# Redesigning a Helical Minibinder Against a DUF2147 Protein

The target was a DUF2147 domain-containing protein from Gemmatimonadota: MLLTLALVAALAAPADSVSGTWVLKGDVAGNPLNTTCTLAVADAKISGVCKGADGKENPITGEVKEGKVTFEHGGDYNGQELKIIYTGTLPSAKEMKGTIEVKPFDVAGEFTATPAPKP

The starting design was a minibinder of 78 residues: SEALRRAVRLVRNEIDFYRDMMRSFLRFRRRRRREEGGQSEEQEEADEEMIRRYERMLRALYRKYRRLLRKFRRSENQ

The two are predicted to dock like this:
């Protein structure tokens, strides 16, 4: 009896497990998206930077709320401002998984992220 | 009107974005198939479904673009 109810998990992402450098591998409508994001969490707010394969650093903002990690940065497509939004959870301290949204367009994707190797 | 002009521009940009993404996907698919000597039946079906998704989205966006463009041109004739 007790074992059948022992796994009701409302996972909360602890702020200290979210801070750090993450290697993020995404797929947006069949297109790979690879970036490295350094997140810093203070008072449930996220700041930092994502750096793509082109070397461009994009400042991020976000939050940790009710077990979810949400952060975003800007993008550009031929002069059109884009917003790239990541929403994820942490199944473990070494993995973040979630979705990608690209606004103002109607396209989405998924990502996984693992801690960056130490230099 | 200015609102219609912005809406037309946005849909045109969205069409161009999706076309670029579809081309990129097709290049990636072609490279993967070449380098791996073929693909599983499951992967081929997933790729074909993605292509159909792109084609459906683009058709809908082109129809929306033409409707908005007609509305915009009428608003410029008033």
């Amino acid at each position: 009896m007790l074992l059948t109810l022992a796994l009701v998990a409302a996972l909360a992402a602890p702020a200290d497990s979210v801070s750090g450098t993450w290697v993020l591998k995404g797929d947006v409508a069949g297109n790979p998206l690879n970036t490295t994001c350094t997140l810093a969490v203070a008072d449930a707010k996220i700041s930092g930077v994502c750096k793509g394969a082109d070397g461009k650093e994009n400042p991020i903002t976000g939050e940790v709320k009710e077990g979810k990690v949400t952060f975003e940065h800007g993008g550009d497509y031929n002069g059109q401002e884009l917003k790239i939004i990541y929403t994820g959870t942490l199944p473990s301290a070494k993995e973040m998984k979630g979705t990608i949204e690209v606004k103002p367009f109607d396209v989405a994707g998924e990502f996984t992220a693992t801690p960056a190797p130490k230099p | 009107s200015e609102a219609l002009r912005r809406a037309v521009r946005l849909v045109r940009n969205e069409i161009d974005f999706y076309r670029d993404m579809m081309r990129s996907f097709l290049r990636f698919r072609r490279r993967r198939r070449r380098e791996e000597g073929g693909q599983s039946e499951e992967q081929e079906e997933a790729d074909e479904e993605m292509i159909r998704r792109y084609e459906r989205m683009l058709r809908a966006l082109y129809r929306k673009y033409r409707r908005l463009l007609r509305k915009f041109r009428r608003s410029e004739n008033q």

The site combined strands and loops of the target. Binder helix 1 supplied most of the contacts. Its residues N13 to D20 met target Y77, Q80, F105 and V107, while M21 to F28 followed the target segment from V28 to P32. From helix 2, M50 and Y54 rested against target A29.

All structures and outcomes were computed rather than measured, with each effect judged by comparing modelled interfaces. Every trial was built on the best design so far, called the current lead, and compared with it.

## Trial 1. Position 54

Replacing Y with I at position 54 weakened predicted binding. The tyrosine had lain against target A29 and formed hydrogen bonds to that residue's backbone and to target N31. Isoleucine only grazed A29, and the backbone of binder F25 also lost its bond to N31. The shorter, nonpolar side chain probably lacked both the reach and the hydroxyl that this spot favored. The starting design remained the current lead.

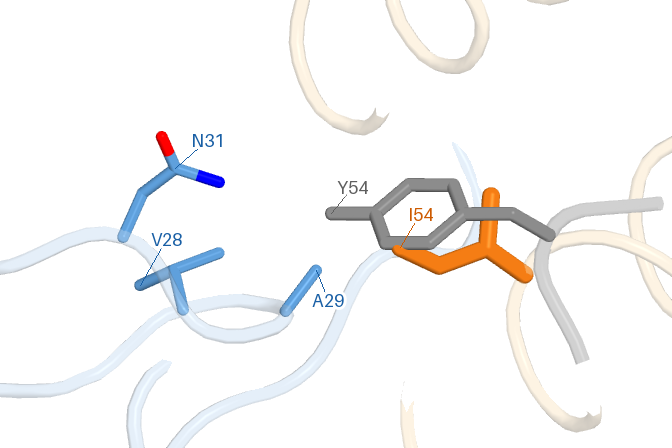
Y to I at position 54, with the old side chain in gray, the new one in orange and target V28, A29 and N31 in blue. Here and below, any dashes link polar atoms that lie close in one sampled model; the discussion ignores those that don't recur across predictions.

## Trial 2. Positions 16 and 54

With D to Q at position 16 and Y to R at position 54, predicted binding was far weaker. D16 had contacted target Y77, and Y54 had bridged target A29 and N31. The variant could not be placed reliably on the target, so its contacts offered no explanation, and neither replacement could be blamed alone.

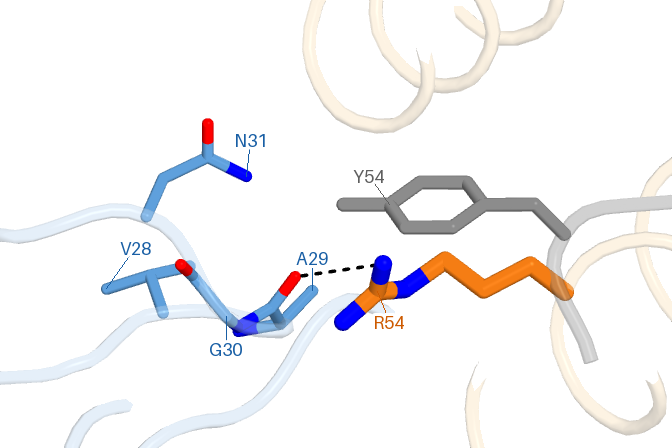
Y to R at position 54, beside target V28, A29, G30 and N31.

## Trial 3. Positions 17 and 20

The pair F to L at position 17 and D to E at position 20 made predicted binding much weaker. Leucine retained the ring's packing against target Y77 and F105 but no longer reached target V107. Glutamate, one carbon longer than aspartate, lost the hydrogen bond to Y77 and hardly met that residue. Binder M21 also came away from target V28. Either replacement, or both, could have caused the decline.

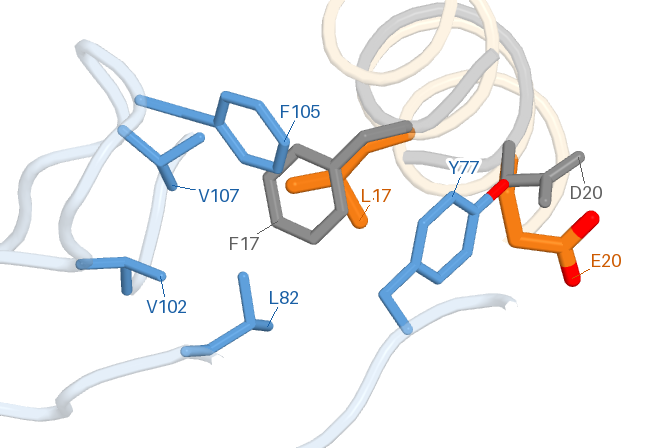
F to L at position 17 and D to E at position 20, with target Y77, L82, V102, F105 and V107.

## Trial 4. Positions 16 and 54

Combining D to N at position 16 with Y to V at position 54 left predicted binding far weaker. No dependable bound arrangement emerged. Valine, like isoleucine, cannot make side-chain hydrogen bonds, so losing the tyrosine was a plausible cause, although its effect was not separated from that of N16.

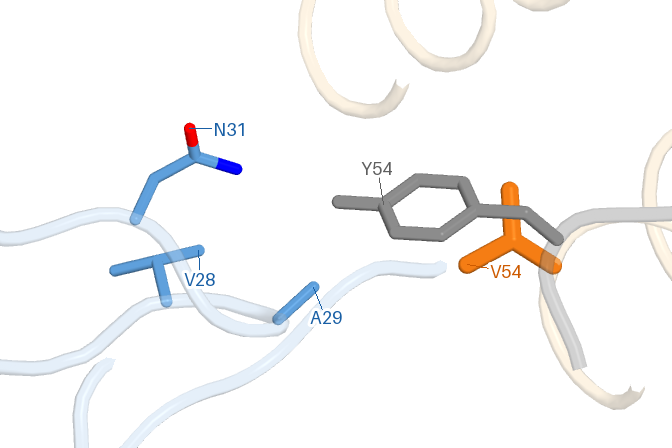
Y to V at position 54, overlaid on the earlier design's pose near target V28, A29 and N31.

## Trial 5. Positions 21 and 28

With M to L at position 21 and F to L at position 28, predicted binding was stronger. L21 kept its backbone hydrogen bond to target N31 but gave up methionine's packing against target V28 and V107. L28 sat against target P32, as phenylalanine had. Meanwhile, binder F17 gained contact with target V102 and lost its backbone bond to target Y77.

Better seating of F17 among hydrophobic residues may have outweighed the losses, but neither leucine could be credited separately. Both were carried forward in the new current lead.

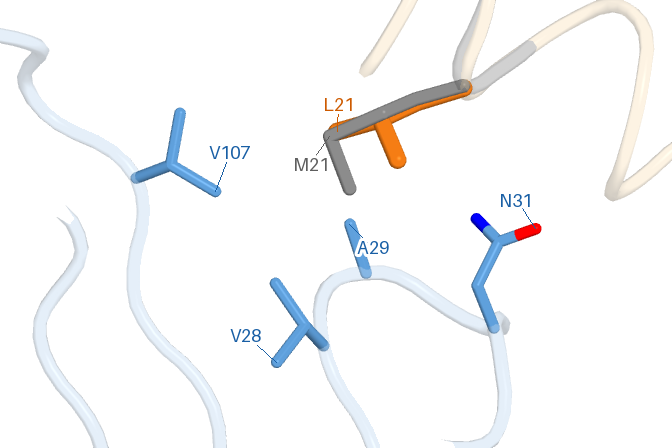
M to L at position 21, with target V28, A29, N31 and V107.

## Trial 6. Positions 50 and 53

The replacements M to L at position 50 and R to A at position 53 sharply weakened predicted binding. M50 had touched target A29, whereas R53 had no consistent partner on the target. The variant's placement was too uncertain to interpret, and the earlier contacts did not explain so large a loss.

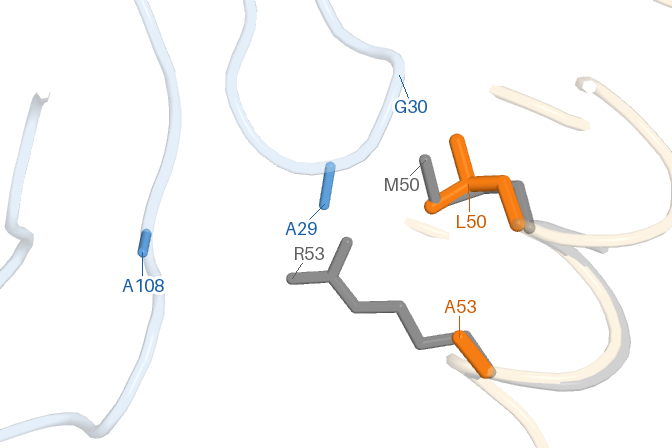
M to L at position 50 and R to A at position 53, overlaid on the earlier design's pose near target A29, G30 and A108.

## Trial 7. Position 21

After L to Q at position 21, predicted binding was weaker. Glutamine added a hydrogen bond to target N31, but binder F17 left target V102 and recovered its backbone bond to target Y77, reversing the shift of trial 5. An amide must shed water to enter an interface, and the added bond may not have repaid that cost and the lost packing.

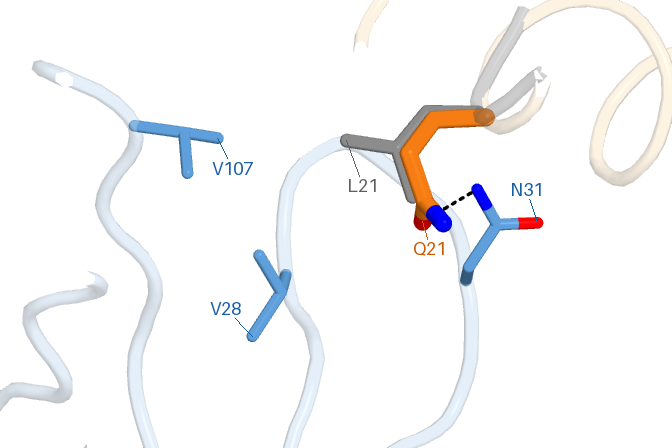
L to Q at position 21, near target V28, N31 and V107.

## Trial 8. Position 18

Changing Y to I at position 18 strengthened predicted binding. In the current lead, tyrosine had packed against target V107 and bonded to the backbone of target D106. Isoleucine kept only the packing, which suggested that a compact hydrophobic group was sufficient here.

On helix 2, R53 now lay against target A29 and formed a hydrogen bond to the backbone of target A108, while binder F25 lost its backbone bond to target N31. The benefit may therefore have involved a wider adjustment of the fit. I18 joined L21 and L28 in the current lead.

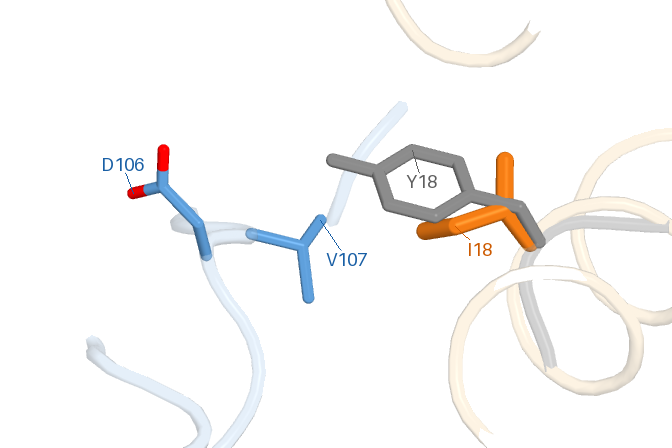
Y to I at position 18, beside target D106 and V107.

## Trial 9. Positions 14 and 24

Together, E to Q at position 14 and S to N at position 24 left predicted binding about the same. Q14 still packed against target F105, and its hydrogen bond moved from the backbone of target D106 to that of F105. N24 preserved the bond to target N31. Elsewhere, binder L21 reached target V107 and binder N13 lost its bond to target Q80. A negative charge at position 14 appeared dispensable, but the pair was not adopted.

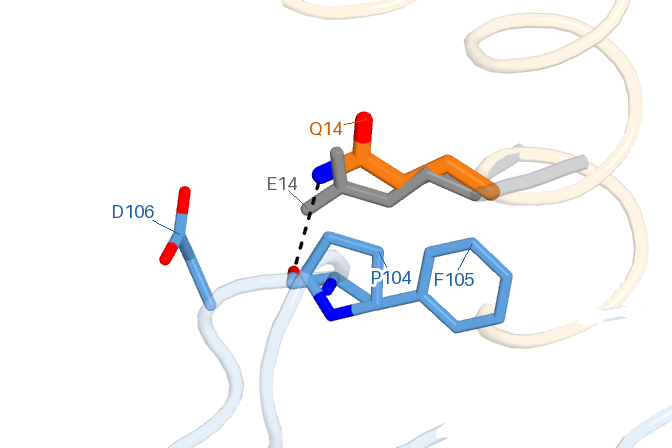
E to Q at position 14, with target P104, F105 and D106.

## Trial 10. Position 24

On its own, S to N at position 24 made no appreciable difference to predicted binding. The asparagine amide took over from the serine hydroxyl as a hydrogen-bond partner for target N31, apparently an even exchange. Serine stayed in the current lead.

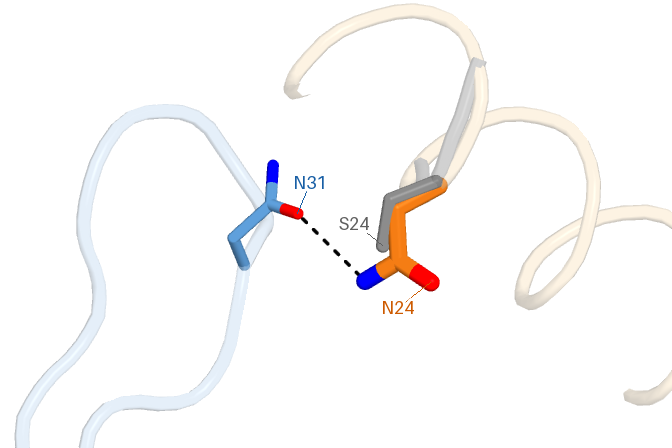
S to N at position 24, next to target N31.

## Trial 11. Position 17

The single replacement F to L at position 17 gave far weaker predicted binding. Phenylalanine had spanned target Y77, V102, F105 and V107, and with leucine the binder could not be confidently positioned. Hydrophobicity alone seemed insufficient: this patch probably called for the breadth of an aromatic ring. The result also suggested that L17 could have accounted for much of the loss in trial 3.

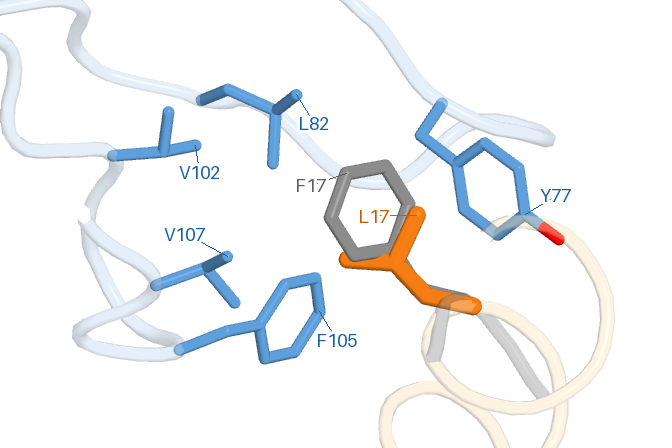
F to L at position 17, with target Y77, L82, V102, F105 and V107.

## Trial 12. Positions 16 and 57

With D to G at position 16 and M to A at position 57, predicted binding was essentially unchanged. Glycine lost the packing against target Y77 but kept the backbone hydrogen bond, which requires no side chain. Neither residue at position 57 engaged the target consistently. Binder R53 lost its contacts, while binder F25 regained its backbone bond to target N31.

The pair was not retained. Tolerance of glycine did, however, point toward position 54 as the likelier source of trouble in trials 2 and 4.

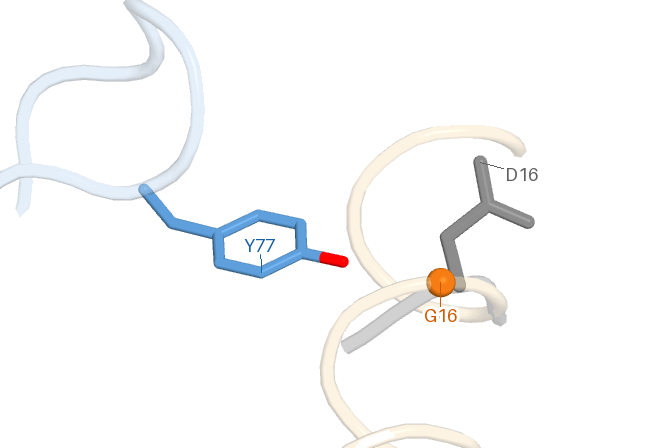
D to G at position 16, beside target Y77.

## Trial 13. Position 14

Changing E to D at position 14 greatly weakened predicted binding. Glutamate had rested on target F105 while bonding to the backbone of target D106, and the aspartate variant gave no trustworthy pose. Because neutral glutamine had been tolerated, length appeared to matter more than charge. Aspartate's lower tendency to form helices may also have contributed.

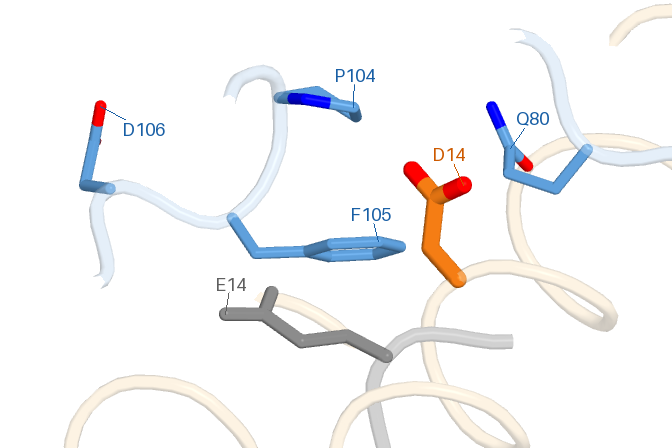
E to D at position 14, with target Q80, P104, F105 and D106.

## Trial 14. Position 25

After F to K at position 25, predicted binding was much weaker. The ring had covered target G30, whereas lysine only brushed G30 and N31. Further away, binder I18 parted from target V107, binder L28 left target P32, and binder R53 lost its bond to target A108. Glycine leaves the backbone open to a flat ring, and a flexible, charged chain was probably a poor substitute, even though binder M50 gained contact with G30.

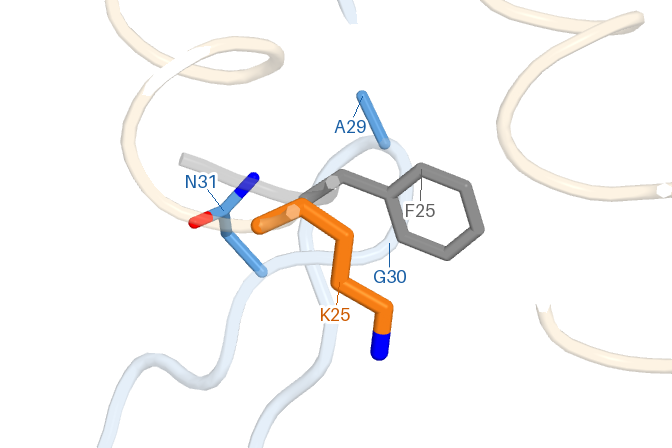
F to K at position 25, near target A29, G30 and N31.

## Trial 15. Position 10

The replacement L to F at position 10 weakened predicted binding. Leucine had only skimmed target Q80, P104 and F105, while phenylalanine packed against the latter two. However, binder N13, about one helical turn away, lost its bond to Q80 and its contact with F105, and binder L21 shifted its packing from target N31 to V107. The larger ring may have gained its contacts at a neighbor's expense.

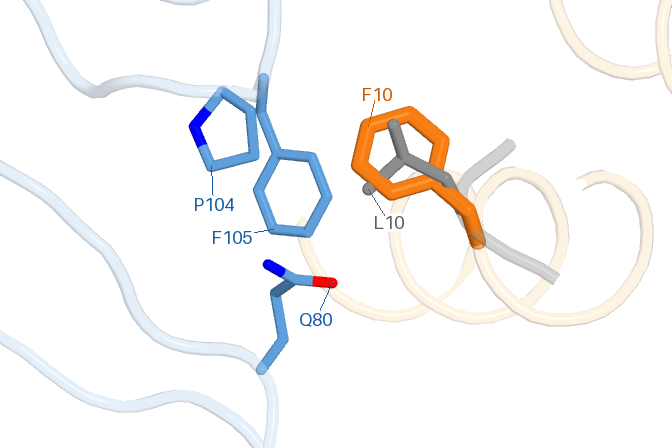
L to F at position 10, with target Q80, P104 and F105.

## Trial 16. Positions 10 and 21

Pairing L to I at position 10 with L to Y at position 21 produced weaker predicted binding. Both residues added local packing, I10 against target P104 and F105, and Y21 against target V28. Yet binder F17, I18 and R53 lost their packing against target V102, V107 and A29, respectively. The new contacts seemed to disturb the existing fit, although the share due to each replacement was unknown.

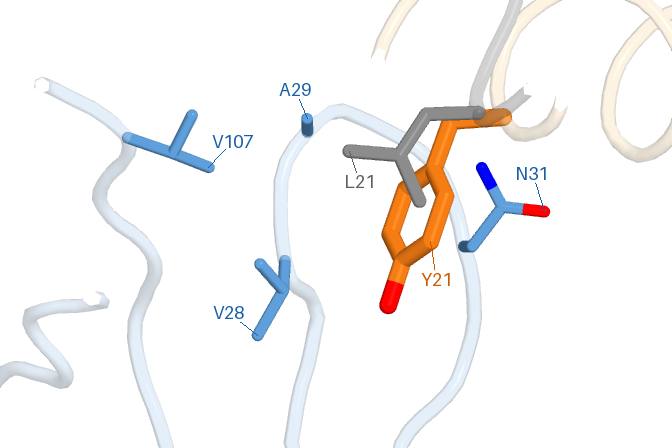
L to Y at position 21, with target V28, A29, N31 and V107.

## Trial 17. Position 24

Following S to T at position 24, predicted binding held roughly steady. Threonine, with its extra methyl group, packed against target N31 in place of serine's hydrogen bond, and binder R53 lost contact with target A29. The bond from position 24 thus appeared replaceable. The current lead was kept.

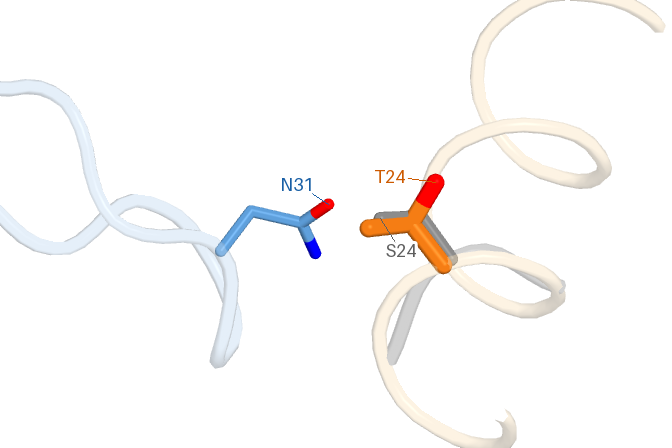
S to T at position 24, beside target N31.

## Trial 18. Positions 24 and 50

The combination of S to N at position 24 and M to L at position 50 left predicted binding much as it was. N24 maintained the bond to target N31 and L50 the packing against target A29, although binder R53 lost its contacts. Neither replacement was carried forward.

Tolerance of L50 cast suspicion on the alanine at position 53 in trial 6. That inference was tentative, because the current lead had since changed and the contacts of R53 could be lost with little effect.

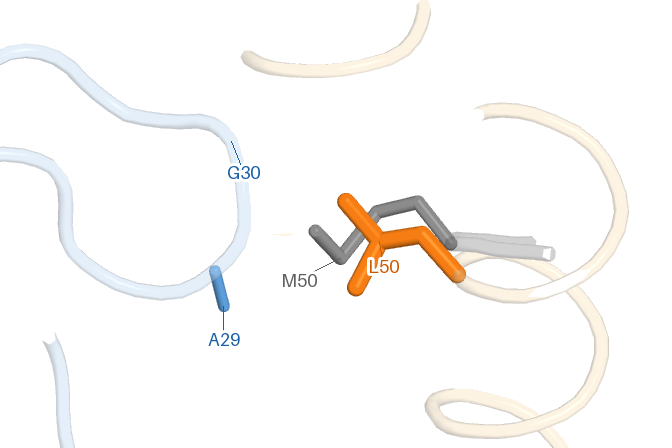
M to L at position 50, near target A29 and G30.

## Trial 19. Positions 17 and 21

With F to Y at position 17 and L to Y at position 21, predicted binding became weaker. Y17 kept all of phenylalanine's partners and added target L82, while Y21 added target V28. Binder R53 disengaged from target A29 and A108. Both variants containing Y21 had now fared worse, hinting that it was too bulky, but neither tyrosine was tested alone.

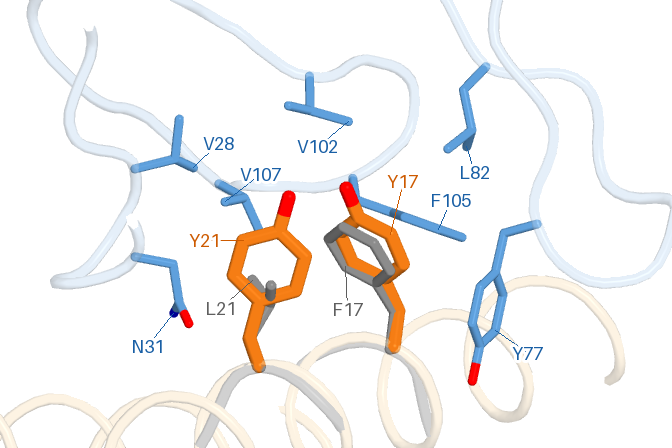
F to Y at position 17 and L to Y at position 21, with target V28, N31, Y77, L82, V102, F105 and V107.

## The Final Design

The best design was the one reached in trial 8: SEALRRAVRLVRNEIDFIRDLMRSFLRLRRRRRREEGGQSEEQEEADEEMIRRYERMLRALYRKYRRLLRKFRRSENQ

It carried Y to I at position 18, M to L at position 21 and F to L at position 28. Its predicted binding was stronger than that of the starting design, and its interface was modelled with confidence.

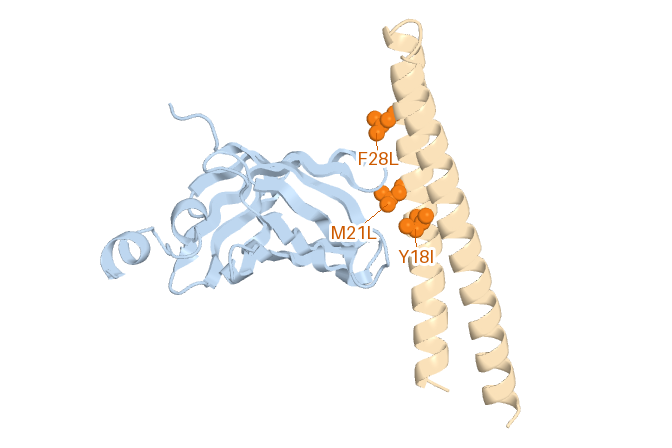
The final complex, with the target in pale blue, the binder in pale orange and the side chains that differ from the start as orange spheres.

## What the Target Wanted From a Binder

The predictions favored aromatic side chains at three binder positions: F17 against target Y77, V102, F105 and V107, F25 over target G30, and Y54 bonding to target A29 and N31. At position 14, they favored the length of glutamate or glutamine for reaching the target backbone at F105 or D106. Binder N13 and D20 supplied further hydrogen bonds, to target Q80 and Y77, though neither was varied alone.

Around these residues, aliphatic side chains were preferred: isoleucine at position 18 and, as a pair, leucines at 21 and 28. Position 24 accepted serine, asparagine or threonine. Glycine at 16, leucine at 50 and alanine at 57 were tolerated in the combinations tried.

The predictions argued against removing the three aromatic rings, shortening position 14, or placing glutamine at 21 or phenylalanine at 10. Less directly, they also disfavored tyrosine at 21 and alanine at 53. An added contact was no guarantee of stronger predicted binding, particularly when established contacts were lost elsewhere.